User: The target is an RpiB/LacA/LacB family sugar-phosphate isomerase from Pseudomonadota.

Target sequence: MSIIALAADHRGFALKKELLDYVRQLGFMPLDLGTNTTGRVDSQDYAVAAAKALKDGKAEKAIIICGSGNGIAMAANRFPHVRAAVCAHVTAARRAREHNDANMLSLGADFLGIEVIKECVEAFLKTDFQGGRYADRVARLTALDPKKL

Starting antibody Fv, with heavy (HC) and light (LC) chains each numbered sequentially: VH: EVQLQESGPSLVKPSQTLSLTCSVTGDSVSRNGWSWIRKFPGNKLEYMGYIDDSGDTYYHPSLKSRISITRDTSKNQHYLQLSSVTTEDTATYYCANQGMAYWGEGTLVTVSA VL: DIVLTQSPATLSVTPGDSVSLSCRASQSVVSVLHWYQQKSHESPRLLIKYADFLESGIPSRFSGSGSGTDFTLSINSVETEDFGMYFCQQDFRRPATFGGGTKLEIK

The two are predicted to dock like this:
């Protein structure tokens, strides 16, 4: 059974709690990385926690949540092994998997209704990477070296 | 099933280099990250460092000048070298995967004249 | 360096008792806190990862809770095979660190 990490800042706290149950309903094991409080926290700490879970093999994929979905995704994408996609509809989530082998789904709790969110989560978790020429593109993305700018 | 086994000398003289090998079965050294941990007399555990699946290393700052972690993918092994040892380096040494879910049996290394 | 302080240092109990072991971090580790058991002459065994996720093959009498700086490992109805050392470990911030351990021993 695949382990899916969930991490959120304070704006995503309530949504994360609901998605823990939903991820389990879909047949996956949720790994709750917090936050577990409504008090203000820094979203980058939760992006780091999610990135560590993937790097260490303790989760296969992650769902990360902040107010807009942007800040936590930008922080997570600082790490070369992370491919976080901010998604606002199911087509974006499916395509992020199919073409980009996204390993993190980022969601904006302030902007999205629960039904759109659940569709994104289901598509993200159940859609296979297509491989082939997309694997070459992902390898080139992973090989980008900030020192060669 | 992943299995790890440490090997190397049990006695090392001060100022020498401690060299240990971790042999891995049930996984590829090149597809995972690997850690070294030591346990001092008195039950204190210290994380020493790792080598990740791309070959990049991280070392504990207190050890950075003396430690090297390397791998040989053809032998499916990874290695710890700790130079300029003192009696304070006497410990049981463990290898583990990077997430530390799988540990070797440990090998006691004594540093003594 | 993040210091993990475990208490008590030693906990003497009778089999069947329920116990709680504390781990306090000097600064937040979010939920990147793991619990290990080490029995005499054995290697450490991962019990709980990310504060409360039970590792596969670990008995359900073990559970974890906490986040941020305060963490608890609970053992419901201690069995004779549970005696030994318990360590918490964080790898949220480098360097990864371990707590000083709690010895669980028979009364």
């Amino acid at each position: 059974m695949s382990i899916i990490a969930l991490a959120a800042d304070h704006r995503g706290f309530a949504l994360k709690k609901e998605l823990l149950d939903y991820v389990r309903q879909l047949g996956f094991m949720p790994l709750d990385l917090g936050t577990n409080t409504t008090g203000r926290v820094d979203s980058q700490d939760y992006a780091v926690a999610a990135a560590k879970a993937l790097k260490d093999g303790k989760a296969e994929k992650a769902i990360i949540i902040c107010g807009s979905g942007n800040g936590i995704a930008m922080a997570a994408n600082r790490f070369p092994h992370v491919r976080a996609a901010v998604c606002a509809h199911v087509t974006a989530a499916r395509r992020a998997r199919e073409h980009n082998d996204a390993n993190m789904l980022s969601l904006g709790a302030d902007f999205l209704g629960i039904e759109v969110i659940k569709e994104c989560v289901e598509a993200f978790l159940k859609t296979d990477f297509q491989g082939g020429r997309y694997a070459d593109r992902v390898a080139r993305l992973t090989a980008l070296d900030p020192k060669k700018l | 099933e992943v299995q790890l086994q440490e090997s190397g000398p049990s006695l090392v003289k001060p100022s020498q280099t401690l060299s240990l090998t971790c042999s891995v079965t049930g996984d590829s050294v090149s597809r995972n990250g690997w850690s070294w941990i030591r346990k001092f007399p008195g039950n204190k555990l210290e994380y020493m460092g790792y080598i990740d699946d791309s070959g990049d290393t991280y070392y504990h700052p207190s050890l950075k000048s003396r430690i090297s972690i390397t791998r040989d993918t053809s032998k499916n092994q990874h290695y710890l070298q700790l130079s300029s040892v003192t009696t304070e380096d006497t410990a049981t040494y463990y290898c583990a995967n990077q997430g530390m879910a799988y540990w070797g049996e440990g090998t006691l290394v004594t540093v003594s004249a | 360096d993040i210091v993990l302080t475990q208490s008590p240092a030693t906990l003497s109990v009778t089999p069947g008792d329920s116990v709680s072991l504390s781990c306090r971090a000097s600064q937040s580790v979010v939920s990147v806190l793991h619990w290990y058991q080490q029995k005499s002459h054995e290697s450490p065994r991962l019990l709980i990862k990310y504060a409360d996720f039970l590792e596969s093959g670990i008995p359900s009498r073990f559970s974890g809770s906490g986040s941020g700086t305060d963490f608890t490992l609970s053992i419901n109805s201690v069995e004779t095979e549970d005696f030994g050392m318990y360590f918490c470990q964080q790898d949220f911030r480098r360097p990864a660190t371990f707590g000083g351990g709690t010895k669980l021993e028979i009364k």

Model: All structures and binding outcomes here come from computed models of the complex, not from measurements.

User: The first round pairs HC D53P with HC Q98N. HC Asp53 in CDR-H2 only grazes target Lys55, and HC Gln98 in CDR-H3 grazes target Lys55 and Asp56. What's the likely effect?

Model: Likely a loss in binding, so the starting design remains the incumbent. The variant has no reliably predicted binding position. Proline may distort its loop, or asparagine may be too short, but the two changes cannot be separated.

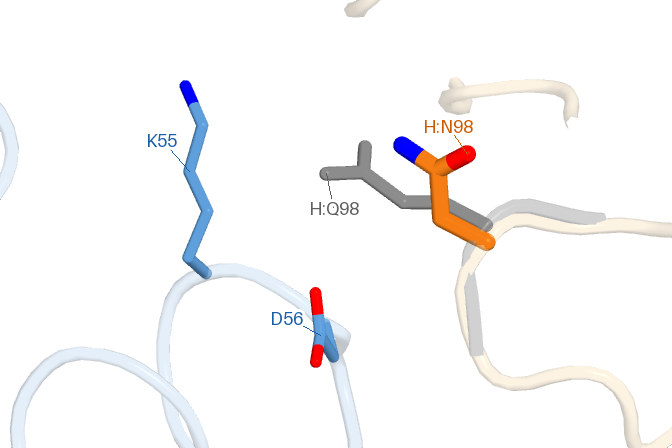
HC Q98N is overlaid on the earlier pose, with the old side chain gray, the new one orange, and target Lys55 and Asp56 blue. These views use one predicted model apiece and draw its polar contacts as dashes; some don't hold up in repeat predictions, and the text doesn't count them.

User: Next come LC V30Y and LC R93D. LC Val30 in CDR-L1 rests against target Asp45 and Tyr46, while LC Arg93 in CDR-L3 forms a salt bridge with that aspartate. Is binding stronger or weaker?

Model: Weaker, by prediction, and the docking is uncertain. Reversing the charge could repel target Asp45, and tyrosine could crowd the helix that carries it. Either or both may be responsible.

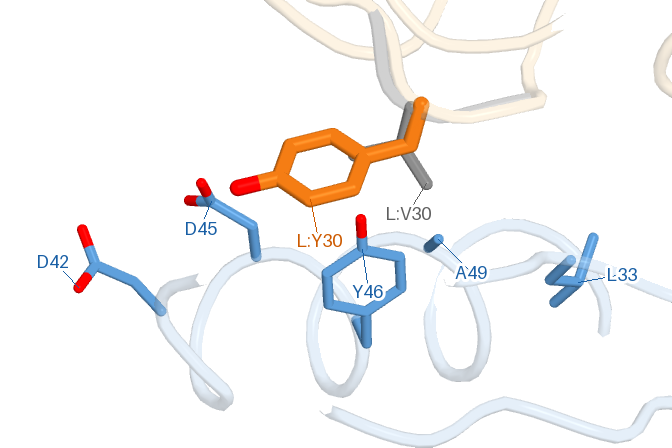
LC V30Y is overlaid on the earlier pose near target Asp45, Tyr46 and Ala49.

User: HC Asp52 in CDR-H2 lies against target Lys55 and makes a salt bridge with it. Should HC D52N count as a gain-of-binding change?

Model: No, it is predicted to lose binding, and no dependable complex emerges. Asparagine keeps roughly the same shape without the negative charge, which suggests that attraction to the lysine matters.

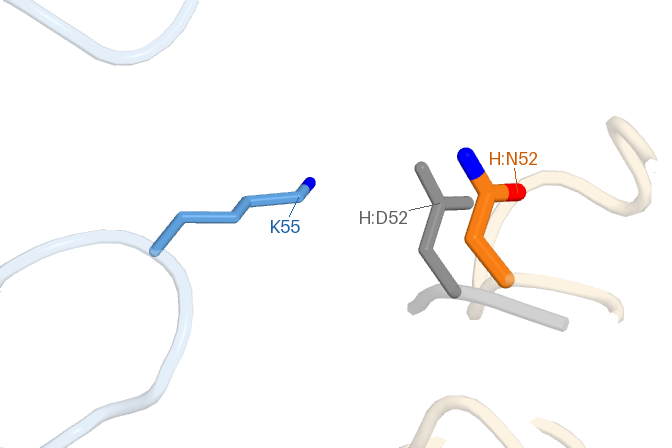
HC D52N is shown with target Lys55.

User: HC D52I replaces that same partner of target Lys55 with a hydrophobic residue. Is it favourable?

Model: No, it is modelled as unfavourable, again without a clear binding mode. Isoleucine could touch the lysine's carbon chain, but apparently cannot make up for the missing charge pair.

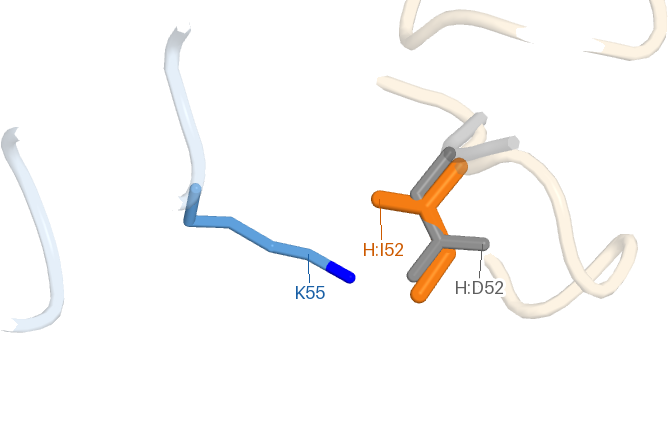
HC D52I is overlaid on the earlier pose beside target Lys55.

User: This round combines HC R31S and LC S31K. HC Arg31 in CDR-H1 has no consistent target contact, and LC Ser31 in CDR-L1 touches target Leu33. Where does the variant stand against the incumbent?

Model: Far ahead in predicted binding, so both changes carry forward. LC Lys31 lies along target Asp32 and Leu33 and hydrogen-bonds to the Asp32 backbone. Its length plausibly lets it reach this junction of strand and loop. Still, neither change is tested alone, and removing the HC arginine may also contribute.

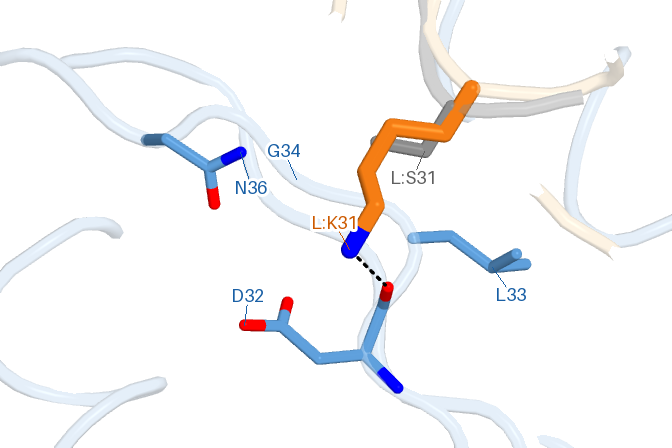
LC S31K is shown with target Asp32, Leu33, Gly34 and Asn36.

User: LC Phe53 in CDR-L2 covers target Ile3, Met29 and Leu31. Is the LC F53L variant predicted to be the better binder?

Model: No, it is predicted to be far worse and cannot be placed reliably. Those strand residues form a hydrophobic patch, which a broad, flat ring probably covers better than the smaller, branched leucine.

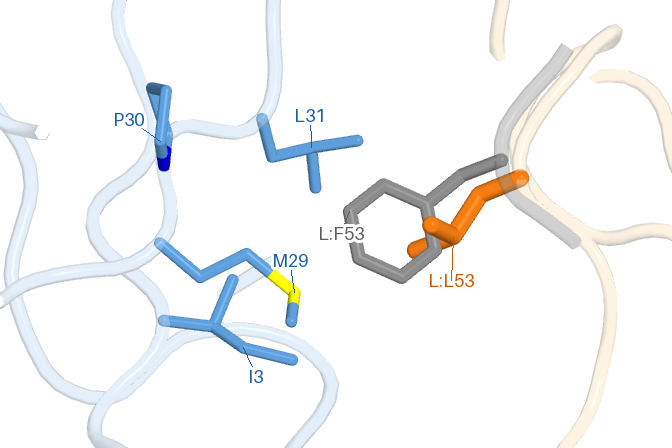
LC F53L is shown with target Ile3, Met29, Pro30 and Leu31.

User: LC His34 in CDR-L1 makes no persistent contact with the target. What's the likely effect of LC H34F?

Model: Likely a large loss in binding, with no convincing docked structure. The incumbent's contacts don't explain this. Histidine may help support the neighbouring binding loops, though that is conjecture.

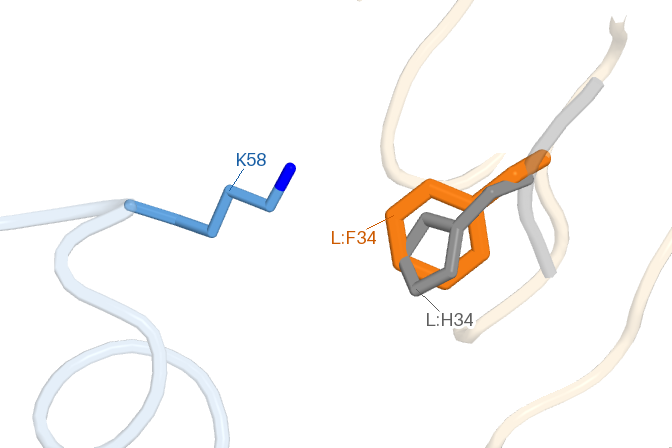
LC H34F is shown with target Lys58.

User: LC K31Y replaces the lysine that touches target Asp32 and Leu33 and bonds to the Asp32 backbone. Which word fits its binding, stronger or weaker?

Model: Weaker, and by a wide predicted margin. The geometry is unresolved, but a rigid ring probably cannot reach the target backbone as the flexible lysine does. This supports a real role for LC Lys31.

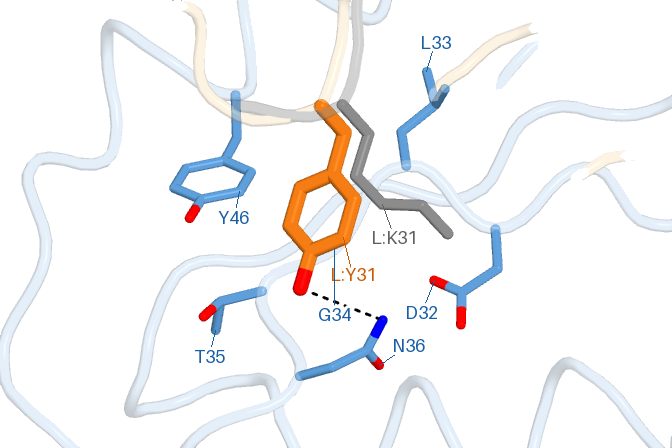
LC K31Y is shown with target Asp32, Leu33, Asn36 and Tyr46.

User: LC Tyr50 in CDR-L2 contacts target Leu31, Leu33, Ala53 and Lys58, and hydrogen-bonds to the Ala53 backbone. Is LC Y50W a gain-of-binding change?

Model: No, predicted binding is about equal, and the incumbent keeps tyrosine. Tryptophan retains those neighbours and adds target Lys52, but loses the hydrogen bond. The extra packing may roughly offset that loss.

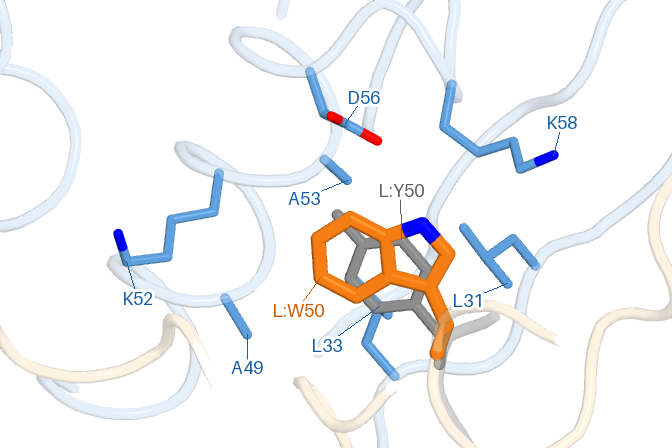
LC Y50W is shown with target Leu31, Leu33, Lys52, Ala53 and Lys58.

User: HC D52L and LC F53G come together, replacing the aspartate paired with target Lys55 and the ring over target Ile3, Met29 and Leu31. Is the combination favourable?

Model: No, it is predicted to be highly unfavourable, with no trustworthy arrangement of the complex. Losing both a salt bridge and hydrophobic cover is the likely cause, though each change's share is unknown.

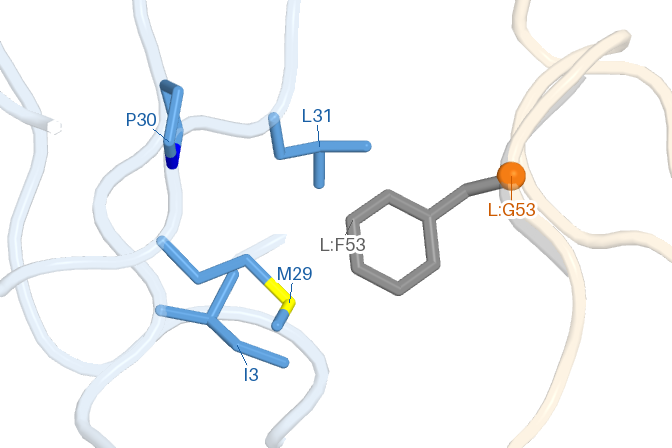
LC F53G is overlaid on the earlier pose near target Ile3, Met29 and Leu31.

User: LC F53R puts arginine where phenylalanine meets target Ile3, Met29 and Leu31. Where does it stand relative to the incumbent?

Model: Far behind in computed binding, and its placement is uncertain. Arginine has ample length, but burying its charge against nonpolar side chains is probably costly.

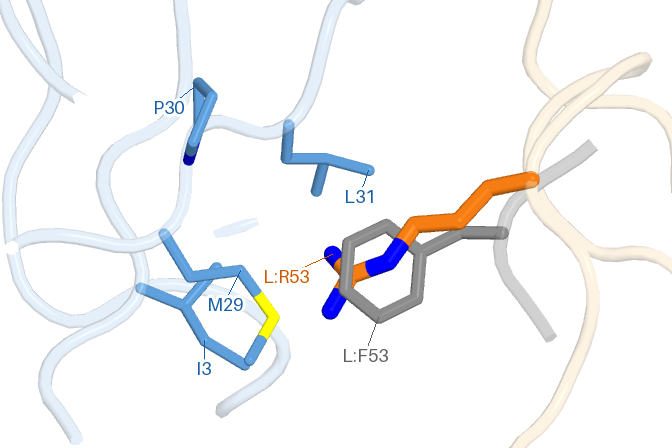
LC F53R is shown with target Ile3, Met29, Pro30 and Leu31.

User: LC V30I adds a carbon to the valine resting on target Asp45 and Tyr46. Is this variant predicted to bind better?

Model: Yes, it is predicted better and becomes the incumbent. LC Ile30 touches the same residues, perhaps filling the space beside the helix more snugly. Elsewhere, HC Asp53 gains a salt bridge with target Lys55 and LC His34 a hydrogen bond to target Lys58, so a small shift of the whole interface may contribute.

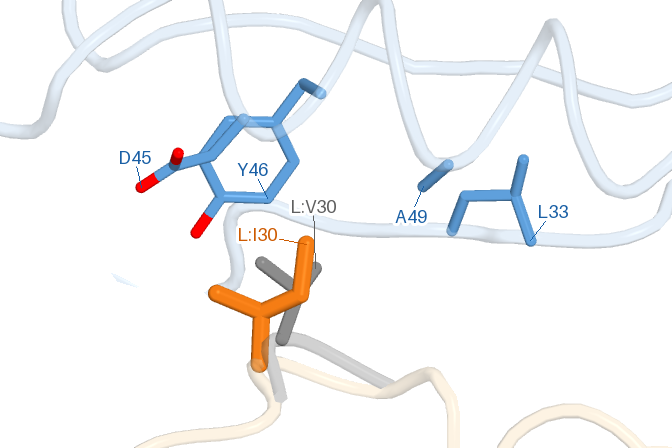
LC V30I is shown with target Leu33, Asp45, Tyr46 and Ala49.

User: LC Asp91 in CDR-L3 makes a backbone hydrogen bond to target Lys52, but sits near the like charge of target Asp56. What's the likely effect of LC D91S?

Model: Likely a large loss in binding. Serine only brushes target Lys52, and the hydrogen bond disappears. Aspartate may hold the loop in shape or draw the lysine close, outweighing any repulsion from target Asp56.

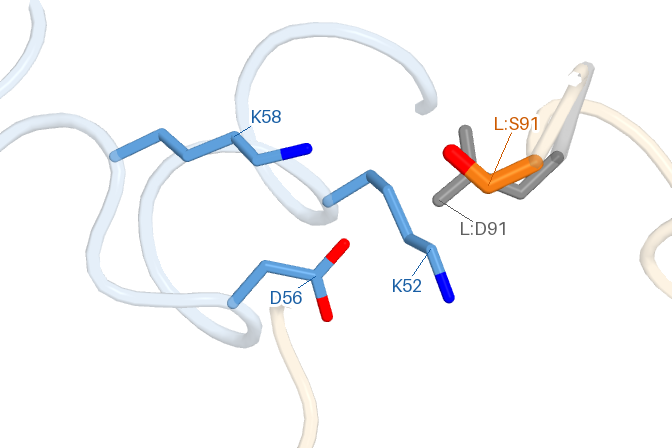
LC D91S is shown with target Lys52, Asp56 and Lys58.

User: LC F53Y adds a hydroxyl to the ring covering target Ile3, Met29 and Leu31. Stronger or weaker?

Model: Much weaker, in the prediction. Tyrosine still meets target Ile3 and Leu31 but loses Met29. The polar hydroxyl may displace the ring from the patch, so being aromatic does not seem sufficient.

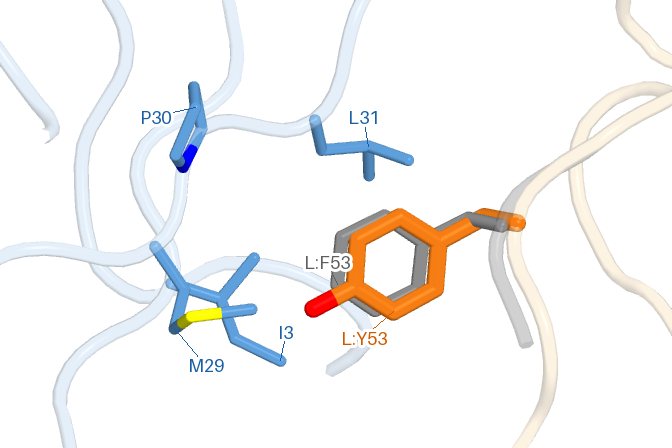
LC F53Y is shown with target Ile3, Met29, Pro30 and Leu31.

User: In the incumbent, HC Gln98 leans on target Lys55. Should HC Q98I be considered a gain-of-binding change?

Model: Yes, the predicted gain is large, making this the new incumbent. HC Ile98 presses against target Lys55 and Asp56. HC Tyr50 now touches target Lys55 too, while target Asp56 gains a salt bridge with LC Lys49 and a hydrogen bond from LC Tyr50. The recently gained HC Asp53 and LC His34 bonds are lost. Charged residues also offer carbon surfaces, and isoleucine probably fits against these, settling the helix between the antibody chains.

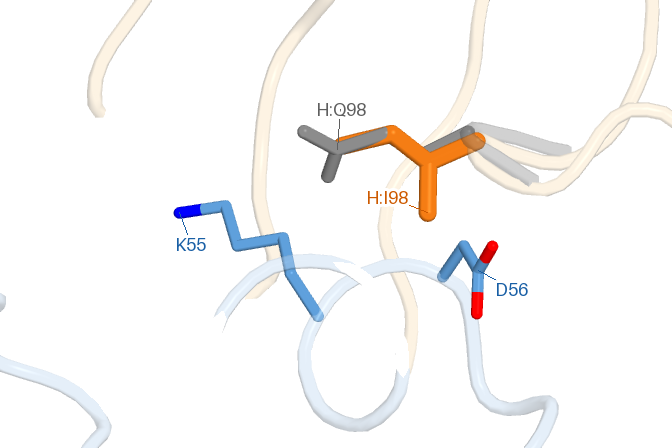
HC Q98I is shown with target Lys55 and Asp56.

User: HC I98T swaps the isoleucine against target Lys55 and Asp56 for threonine. Is that favourable?

Model: No, it is expected to be unfavourable. Threonine only skims target Asp56, and HC Tyr50 loses its contact with target Lys55. Both side chains branch near the backbone, so isoleucine's advantage probably lies in its greater nonpolar bulk.

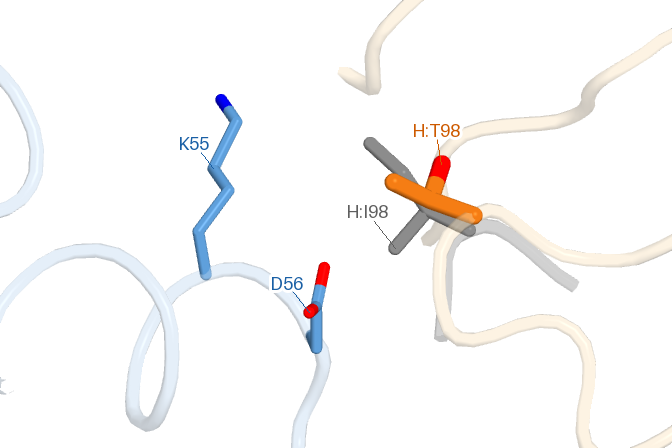
HC I98T is shown with target Lys55 and Asp56.

User: LC D91P replaces the aspartate whose backbone bonds to target Lys52. Where does this variant stand against the incumbent?

Model: Far behind in predicted binding, with no settled pose. Proline removes the charge and restricts the backbone, either of which could disturb the loop's hold on the lysine.

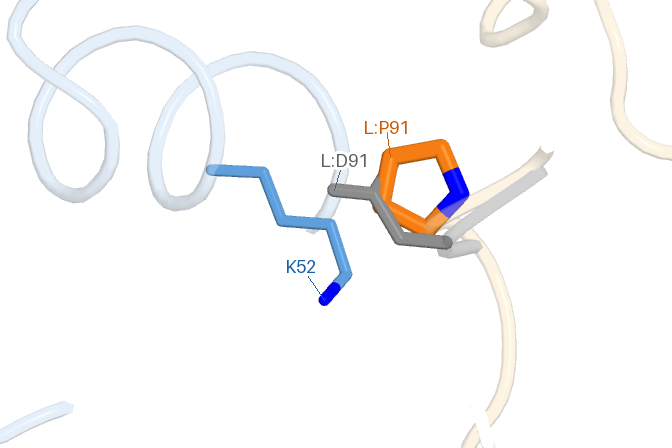
LC D91P is overlaid on the earlier pose beside target Lys52.

User: Which design comes out best overall?

Model: The one carrying HC R31S, HC Q98I, LC V30I and LC S31K. It is predicted to bind far better than the start, and its interface is modelled with confidence.

Its sequence is: VH: EVQLQESGPSLVKPSQTLSLTCSVTGDSVSSNGWSWIRKFPGNKLEYMGYIDDSGDTYYHPSLKSRISITRDTSKNQHYLQLSSVTTEDTATYYCANIGMAYWGEGTLVTVSA VL: DIVLTQSPATLSVTPGDSVSLSCRASQSVIKVLHWYQQKSHESPRLLIKYADFLESGIPSRFSGSGSGTDFTLSINSVETEDFGMYFCQQDFRRPATFGGGTKLEIK

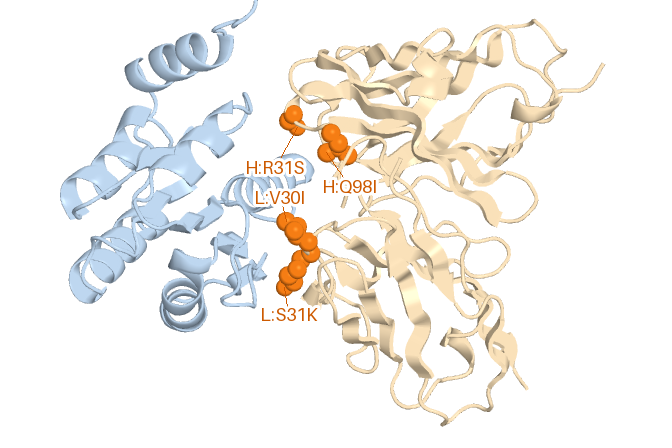
The whole final complex is shown with the target pale blue, the binder pale orange, and side chains that differ from the start as orange spheres.

User: What does this target want from a binder?

Model: The predictions favour closely fitted hydrophobic side chains with complementary charges around them. On the target's strands, Ile3, Met29 and Leu31 prefer LC Phe53 to smaller, charged or hydroxyl-bearing replacements. Next to it, LC position 50 accepts either tyrosine or tryptophan, and LC position 31 favours a long, flexible lysine that reaches the target Asp32 backbone.

Along the target helix, the models favour isoleucine at LC position 30, against target Asp45 and Tyr46, and at HC position 98, against target Lys55 and Asp56. LC Val32 and LC Phe92 also pack along this helix, though neither is varied.

The modelled charge pairs join HC Asp52 to target Lys55, LC Arg93 to target Asp45, LC Lys49 to target Asp56, and LC Glu55 to target Lys58. Only the first is tested alone, and it favours keeping the acid.

The predictions argue against neutralising HC Asp52, putting a small polar residue at HC position 98, or replacing LC Asp91 with serine or proline. They also favour LC His34 over phenylalanine, so a residue without steady target contact should not be assumed free to change.